# Shaping a minibinder for a glyoxalase-family protein

An aspartate sits beside two leucines on a target helix, placing a negative charge at the rim of a hydrophobic patch. The target is a glyoxalase/fosfomycin resistance/dioxygenase domain-containing protein from the Bacteroidota/Chlorobiota group, and the binder has 88 residues. All structures and outcomes here are model predictions, unverified by experiment.

Target: MNLTLLVIRSAIPEQLAEFYTLFGLTFDYHRHGNSPYHYSAHIGPTLLEIYPLLKGQEKADTSIRLGFAINEFEQTVADLTLLGATIHQPAVETEWGLMAIVGDPEGRKIELYKETKI

Starting binder: SQEEARRIAKSLRENRTPVMLFALRIGENYYVGAKLYENKDGSFSLLIIVKRIRGGEYEALRYGVVKLKPEEASEENIRRIVEEYVKQ

Predicted structure:
Amino acid sequence: MNLTLLVIRSAIPEQLAEFYTLFGLTFDYHRHGNSPYHYSAHIGPTLLEIYPLLKGQEKADTSIRLGFAINEFEQTVADLTLLGATIHQPAVETEWGLMAIVGDPEGRKIELYKETKI
Amino acid sequence: SQEEARRIAKSLRENRTPVMLFALRIGENYYVGAKLYENKDGSFSLLIIVKRIRGGEYEALRYGVVKLKPEEASEENIRRIVEEYVKQ
């Protein structure tokens, strides 16, 4: 079984997509059928999609937490720090490897893990 | 400048449909950002911004717009164009 789709809603979809490009993602901007236009990026077999808020939604749901294993971990965390992203937890060794926790532009907590090469 | 790069991006977006965006790290604190737009005539405009992180924000160092025919607007070709732009 694979997770095929993850949809998050954003008040600032383009700004949110730009943030995630720092992790190496490429976003297409498109629609399917009657959907609103949205950003879509592949994370392996999973599509991450960033949609605008639903009609009547006042603010994004920021309780979701995402985790990414990324290349160039140290430099990415340093760049986010220099850009003024919230650093909830600086890079530290954990049971799960080297990890940091940052905030996305809407305040979601994003776990970053150093990807180990084979 | 950063303000001029923002003005160009805003101008492109006002009359065009966004299509794709990505960024590539090109050095310590240095990135190239790319935004592809579809023009009304069916051609594409590719905004390329070489930038560094300074003072809590991006500082645009060099930027340009490349017009593309539809057959030129594949992801593979766009990445090649962006990489060549960085080498200038």

That aspartate, target Asp79, meets binder Arg25, Tyr31 and Ile53. Elsewhere, the binder's first strand pairs with target Phe27 and Tyr29 through backbone hydrogen bonds.

Each candidate is built on, and compared with, the best design so far. Residues are the binder's unless labelled as the target's.

## Glutamine in place of Arg13, phenylalanine of Val19, arginine of Met20, valine of Ala23

Arg13 forms a salt bridge with target Glu14, Val19 pairs with target Tyr29, Met20 rests on target Thr26, and Ala23 grazes target Thr21. Predicted affinity is essentially unchanged, so the starting design stays. Arg20 pairs with target Asp28 and Val23 packs against target Thr21 and Leu22, perhaps offsetting the loss of salt bridges to target Glu14.

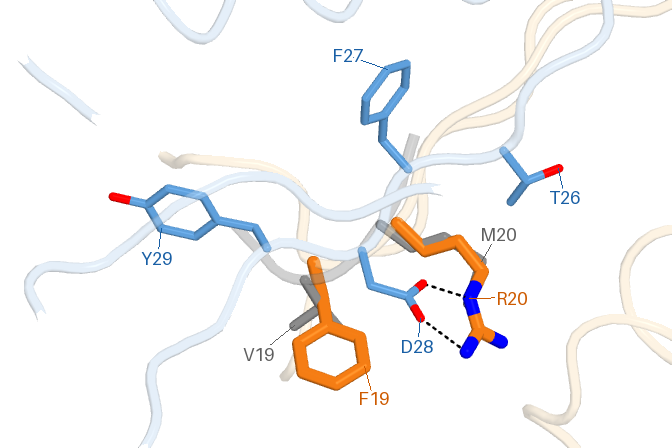
Arg20 and Phe19 near target Thr26, Asp28 and Tyr29, with old side chains gray, new ones orange and target residues blue. Throughout, dashed lines are the polar contacts of just the one model drawn; the description keeps to bonds found in a majority of the models.

## Valine in place of Ala23, serine of Glu28

Ala23 and Glu28 only brush target Thr21 and Gln75, respectively. This pair is expected to reduce affinity. Val23 packs on target Thr21, while Leu21 loses target Ala17; these small changes offer no clear explanation.

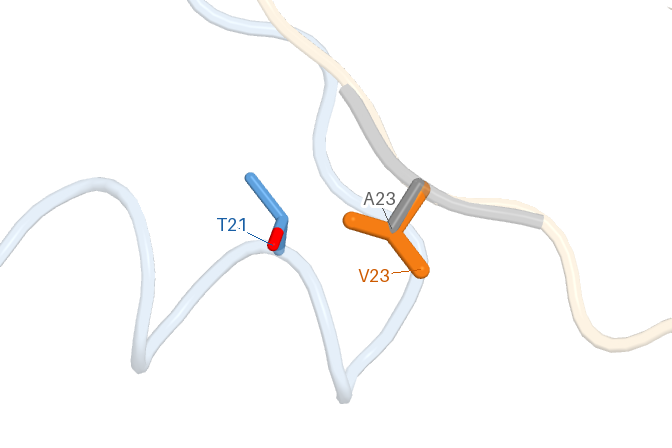
Valine in place of Ala23, beside target Thr21.

## Glycine in place of Lys35, tyrosine of Arg79

Lys35 bridges target Glu14 and Glu18, and Arg79 hydrogen-bonds to target Thr26. A large reduction in affinity is expected. Tyr79 keeps its bond, but both salt bridges vanish and the binder shifts. Losing a positive charge beside two carboxylates is a plausible cause, though neither replacement is tested alone.

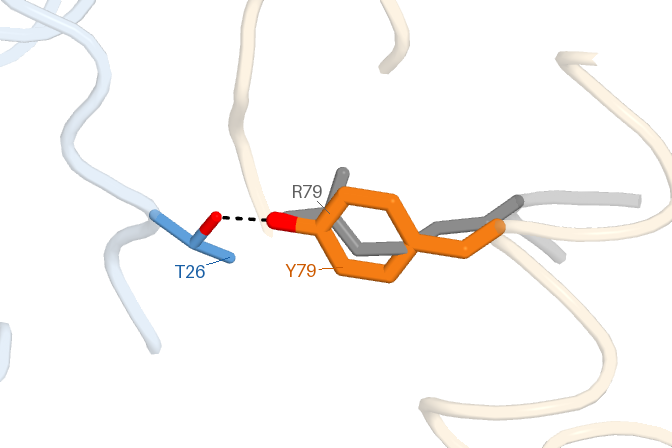
Tyrosine in place of Arg79, beside target Thr26.

## Leucine in place of Phe22

Phe22 lies against target Thr26. Leucine is expected to reduce affinity sharply. It still touches that threonine, but Leu21 loses target Phe27, and Arg25 loses its bonds to target Glu72 and Thr76. The ring may help position the whole strand.

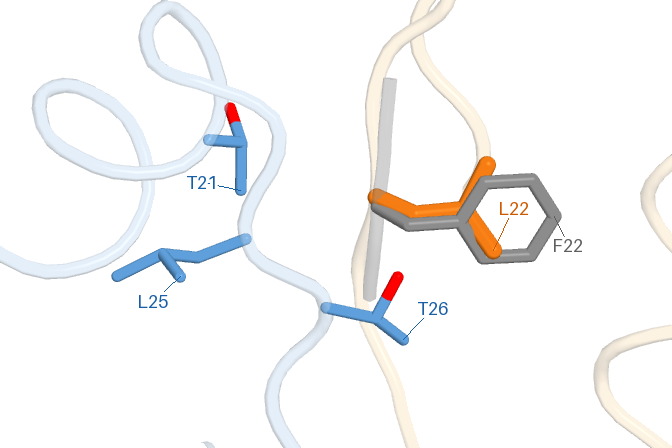
Leucine in place of Phe22, near target Thr21, Leu25 and Thr26.

## Glutamine in place of Leu21

Leu21 nestles among target Ala17, Glu18, Phe27 and Tyr39. Affinity is expected to stay about the same, and leucine remains. Gln21 gives up the packing but keeps the backbone bond to target Phe27, suggesting that leucine's side-chain contacts contribute little.

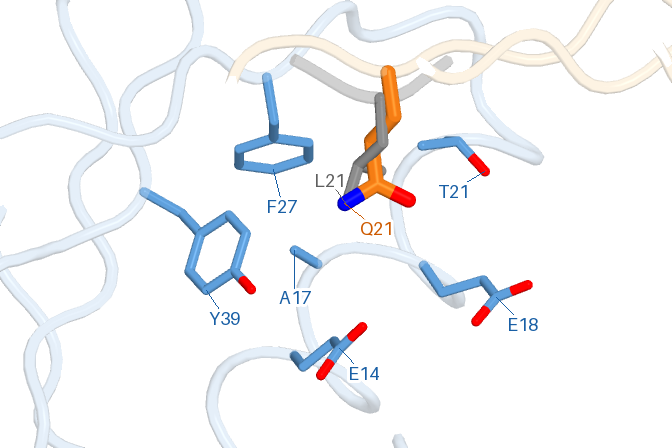
Glutamine in place of Leu21, near target Ala17, Glu18, Phe27 and Tyr39.

## Alanine in place of Pro18, glycine of Leu21

Pro18 leans on target Tyr29, while Leu21 both packs against and pairs with target Phe27. The candidate is expected to reduce affinity greatly, and the model cannot place it reliably. Both replacements add backbone freedom, which may loosen the pairing strand.

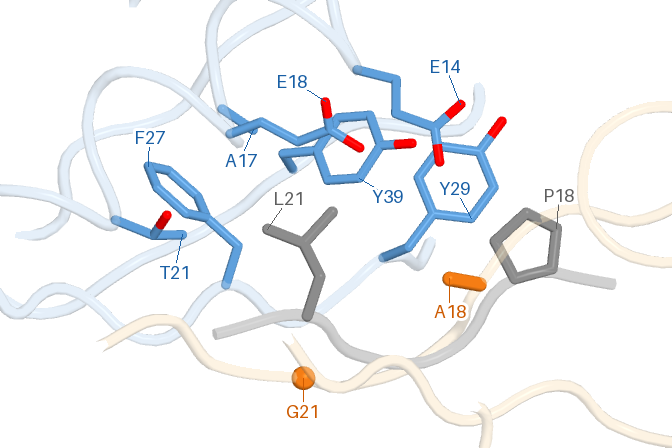
Gly21 and Ala18 overlaid on the earlier pose, near target Phe27, Tyr29 and Tyr39.

## Glutamate in place of Met20, leucine of Asn29, isoleucine of Lys35, glutamine of Tyr58

Met20 touches target Thr26, Asn29 bonds to target Gln75, Lys35 bridges target Glu14 and Glu18, and Tyr58 covers target Leu83. Expected affinity falls steeply, with no trustworthy binding arrangement. Removing lysine's charge while adding a carboxylate probably suits this acidic surface poorly, but blame cannot be divided.

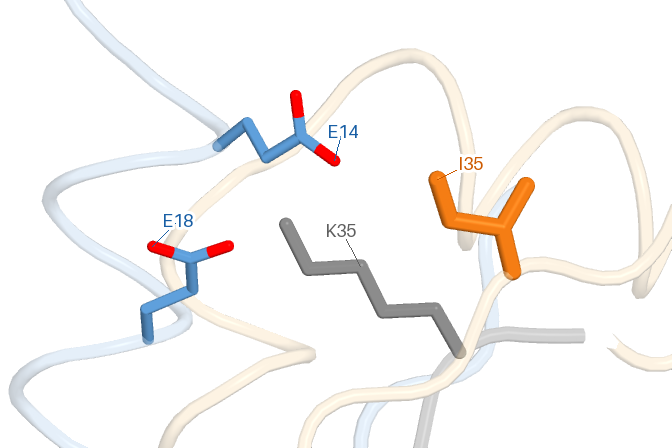
Isoleucine in place of Lys35, overlaid on the earlier pose beside target Glu14 and Glu18.

## Isoleucine in place of Leu21

Leu21 contacts target Ala17, Glu18, Phe27 and Tyr39. Its isomer is expected to enhance affinity and is carried forward. Ile21 keeps the backbone bond to target Phe27 and packs on target Tyr39, while Pro18 moves onto target Glu14. Beta-branched side chains favor strands, so isoleucine may steady the pairing even with less packing.

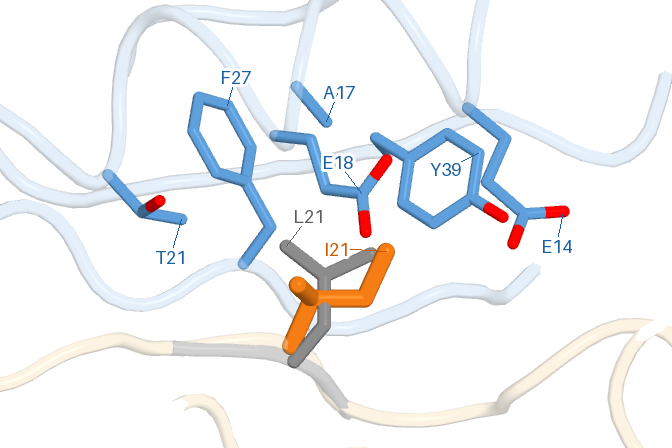
Isoleucine in place of Leu21, near target Glu18, Phe27 and Tyr39.

## Tyrosine in place of Arg25

Arg25 forms salt bridges with target Glu72 and Asp79, bonds to target Thr76 and lies along target Gln75. Tyrosine is expected to reduce affinity substantially. Only the glutamine contact survives, probably because a neutral ring cannot match arginine's charge and multiple hydrogen-bond donors.

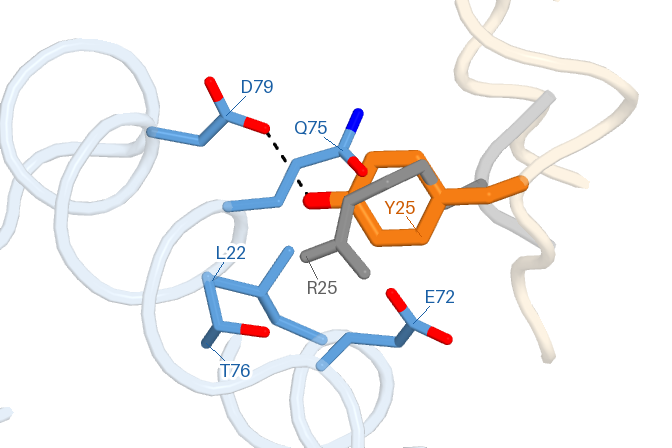
Tyrosine in place of Arg25, facing target Glu72, Gln75, Thr76 and Asp79.

## Isoleucine in place of Asn29

Asn29 now just skims target Asp79 and Leu82. The replacement is expected to reduce affinity. Ile29 finds no lasting partner, but so little contact is lost that the cause is unclear.

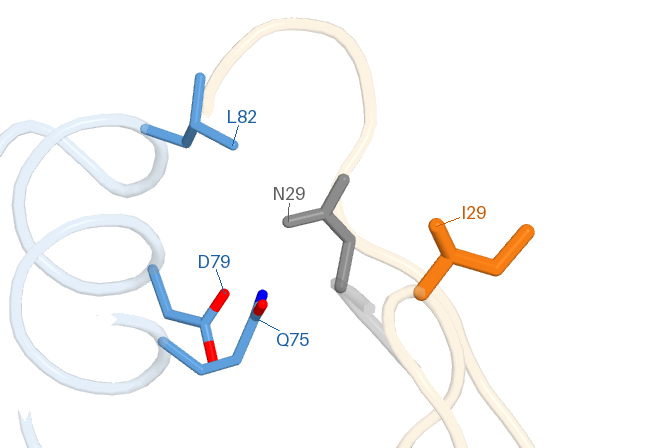
Isoleucine in place of Asn29, near target Gln75, Asp79 and Leu82.

## Proline in place of Glu28, phenylalanine of Tyr58

Glu28 has no stable partner, and Tyr58 rests on target Leu83. Together, the replacements are expected to enhance affinity, and both are kept. Phe58 reaches target Leu22 as well as Leu83, while Pro28 grazes target Gln75. A ring without a hydroxyl may suit the leucines better, and proline may stiffen its loop.

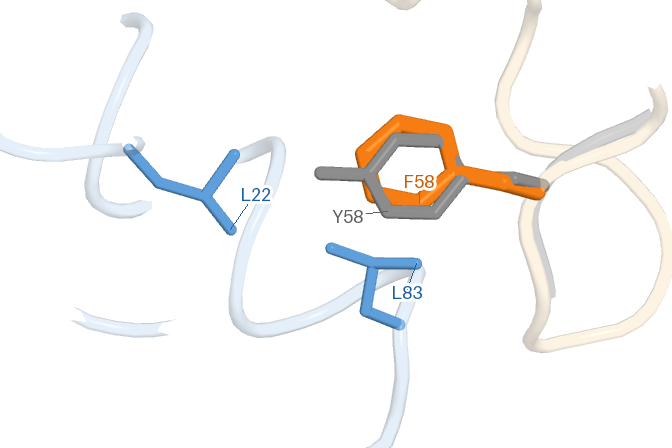
Phenylalanine in place of Tyr58, beside target Leu22 and Leu83.

## Tryptophan in place of Pro18

Pro18 sits against target Glu14. Here the model expects a large reduction in affinity. Trp18 touches more, adding target Tyr29 and Tyr39, so the contacts do not explain the result. Proline's rigidity may matter more than added bulk.

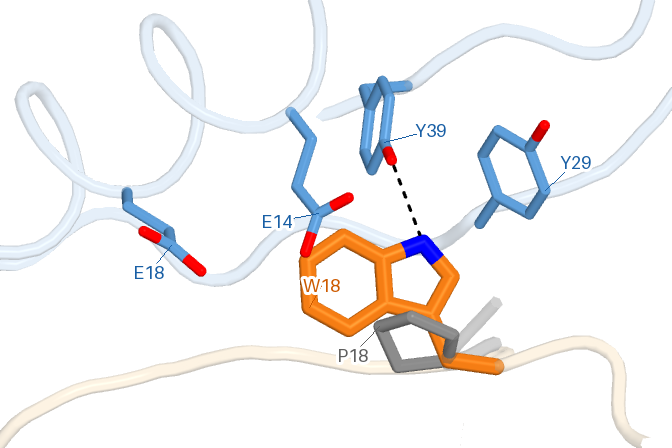
Tryptophan in place of Pro18, among target Glu14, Glu18, Tyr29 and Tyr39.

## Lysine in place of Pro28

Pro28 lightly touches target Gln75. Little change in affinity is expected, and proline stays. Lys28 makes no persistent contact. This tolerance hints that Phe58 supplies the earlier gain, although removing Glu28 could also contribute.

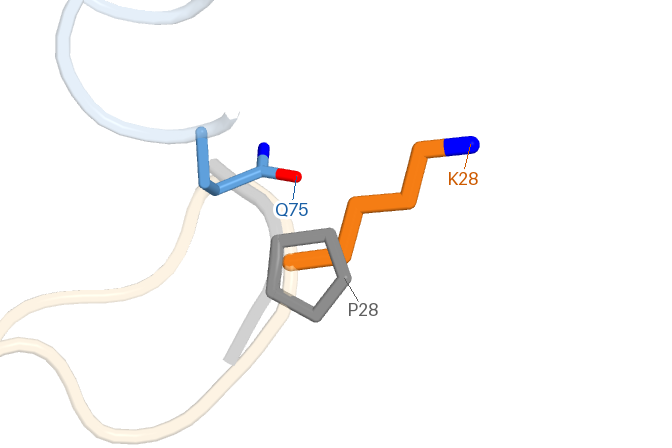
Lysine in place of Pro28, near target Gln75.

## Tyrosine in place of Phe22, asparagine of Tyr31

Phe22 contacts target Thr26, while Tyr31 packs on target Leu22 and Asp79 and hydrogen-bonds to the latter. This candidate is expected to reduce affinity. Tyr22 keeps its contact, and Asn31 keeps only the hydrogen bond. Lost aromatic packing is a likely contributor, though the new hydroxyl may also cost something.

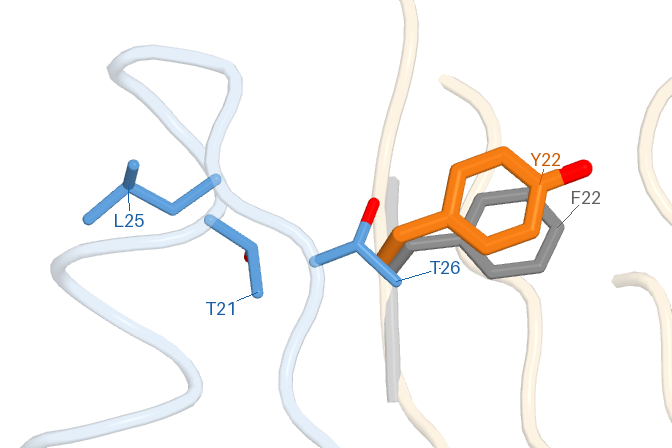
Tyrosine in place of Phe22, near target Thr21, Leu25 and Thr26.

## Threonine in place of Met20, leucine of Ala23, methionine of Ile53, leucine of Arg79

Met20 and Arg79 meet target Thr26, Ala23 touches target Thr21, and Ile53 spans target Asp79, Leu82 and Leu83. Predicted affinity drops markedly. Thr20 bonds to target Asp28, Leu23 adds target Leu22, and Met53 keeps the same partners. However, Leu79 loses target Thr26 and Tyr31 loses target Leu22, losses that may outweigh the additions.

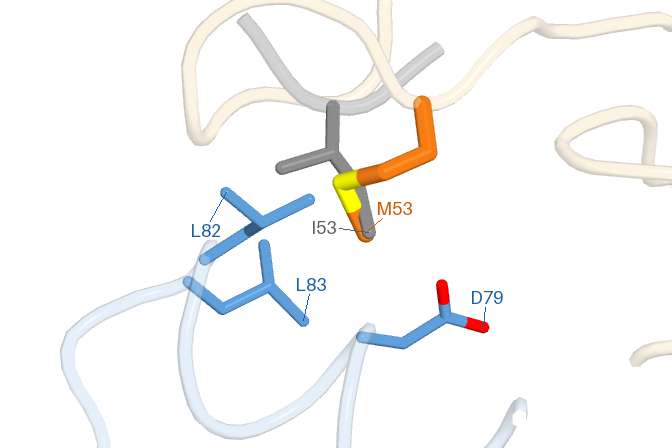
Methionine in place of Ile53, beside target Asp79, Leu82 and Leu83.

## Alanine in place of Asn29, glycine of Phe58

Asn29 now bonds through its backbone to target Asp79, and Phe58 covers target Leu22 and Leu83. Reduced affinity is expected. Ala29 preserves the bond, whereas Gly58 scarcely reaches target Leu83, so uncovering the leucines is the likelier cause.

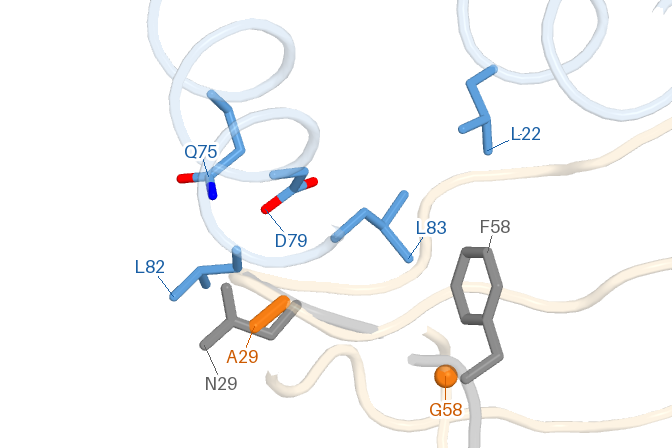
Ala29 and Gly58 near target Leu22, Asp79, Leu82 and Leu83.

## Aspartate in place of Ser11, alanine of Gly27, isoleucine of Asn29, lysine of Arg79

Ser11 and Gly27 have no regular target contact, Asn29's backbone bonds to target Asp79, and Arg79 bonds to target Thr26. The combination is expected to enhance affinity, and all four carry forward. Both bonds persist, Lys79 adds packing on target Thr26, and Pro28 settles against target Gln75, although Glu75 approaches the like-charged target Asp28. No single replacement can take credit, especially as Ile29 alone is unfavorable in an earlier background.

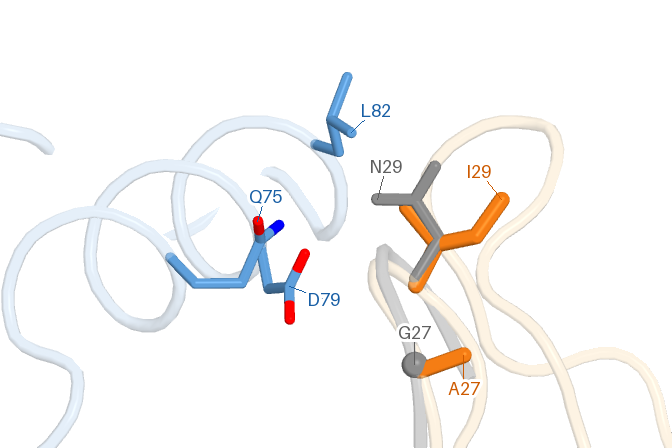
Ile29 and Ala27 near target Gln75, Asp79 and Leu82.

## Phenylalanine in place of Ile21

Ile21 packs on target Thr21 and Tyr39 and pairs with target Phe27. Expected affinity holds roughly level, so isoleucine remains. Phe21 adds packing with target Ala17, Glu18 and Phe27, but Pro18 and Lys35 both lose target Glu14, possibly cancelling the benefit.

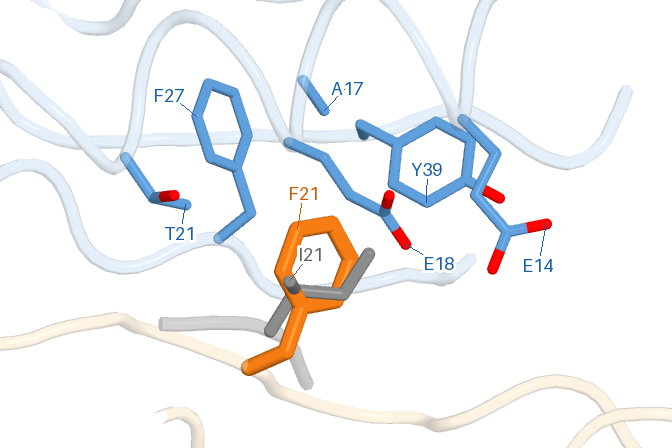
Phenylalanine in place of Ile21, among target Ala17, Glu18, Thr21, Phe27 and Tyr39.

## The final design

The best design overall carries Asp11, Ile21, Ala27, Pro28, Ile29, Phe58 and Lys79. Its interface is confidently modelled, and it is expected to have much higher affinity than the start.

Final binder: SQEEARRIAKDLRENRTPVMIFALRIAPIYYVGAKLYENKDGSFSLLIIVKRIRGGEFEALRYGVVKLKPEEASEENIKRIVEEYVKQ

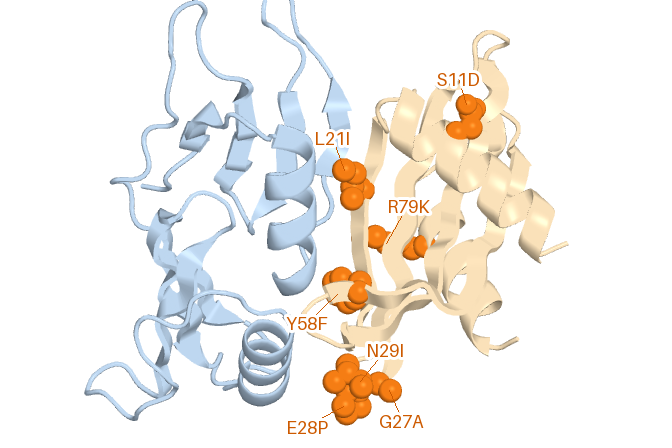
The final complex, with the target pale blue, the binder pale orange and changed side chains as orange spheres.

## What this target wants

The predictions favor a strand pairing with target Phe27 and Tyr29 through binder positions 21 and 19, supported by Pro18 and Phe22. Isoleucine suits position 21, although glutamine and phenylalanine are tolerated in the backgrounds tried.

They also favor positive charge facing the target's acidic groups: Arg25 for target Glu72 and Asp79, and probably Lys35 for target Glu14 and Glu18. Tyr31, Ile53 and Phe58 provide hydrophobic cover for target Leu22, Leu82 and Leu83, while Lys79 offers a hydrogen bond to target Thr26. Evidence for these last four and Lys35 comes only from combined replacements.

The predictions argue against removing those positive charges, shrinking the aromatic side chains at 22, 31 or 58, or putting tryptophan at 18. Extra contacts alone are a poor guide to expected affinity.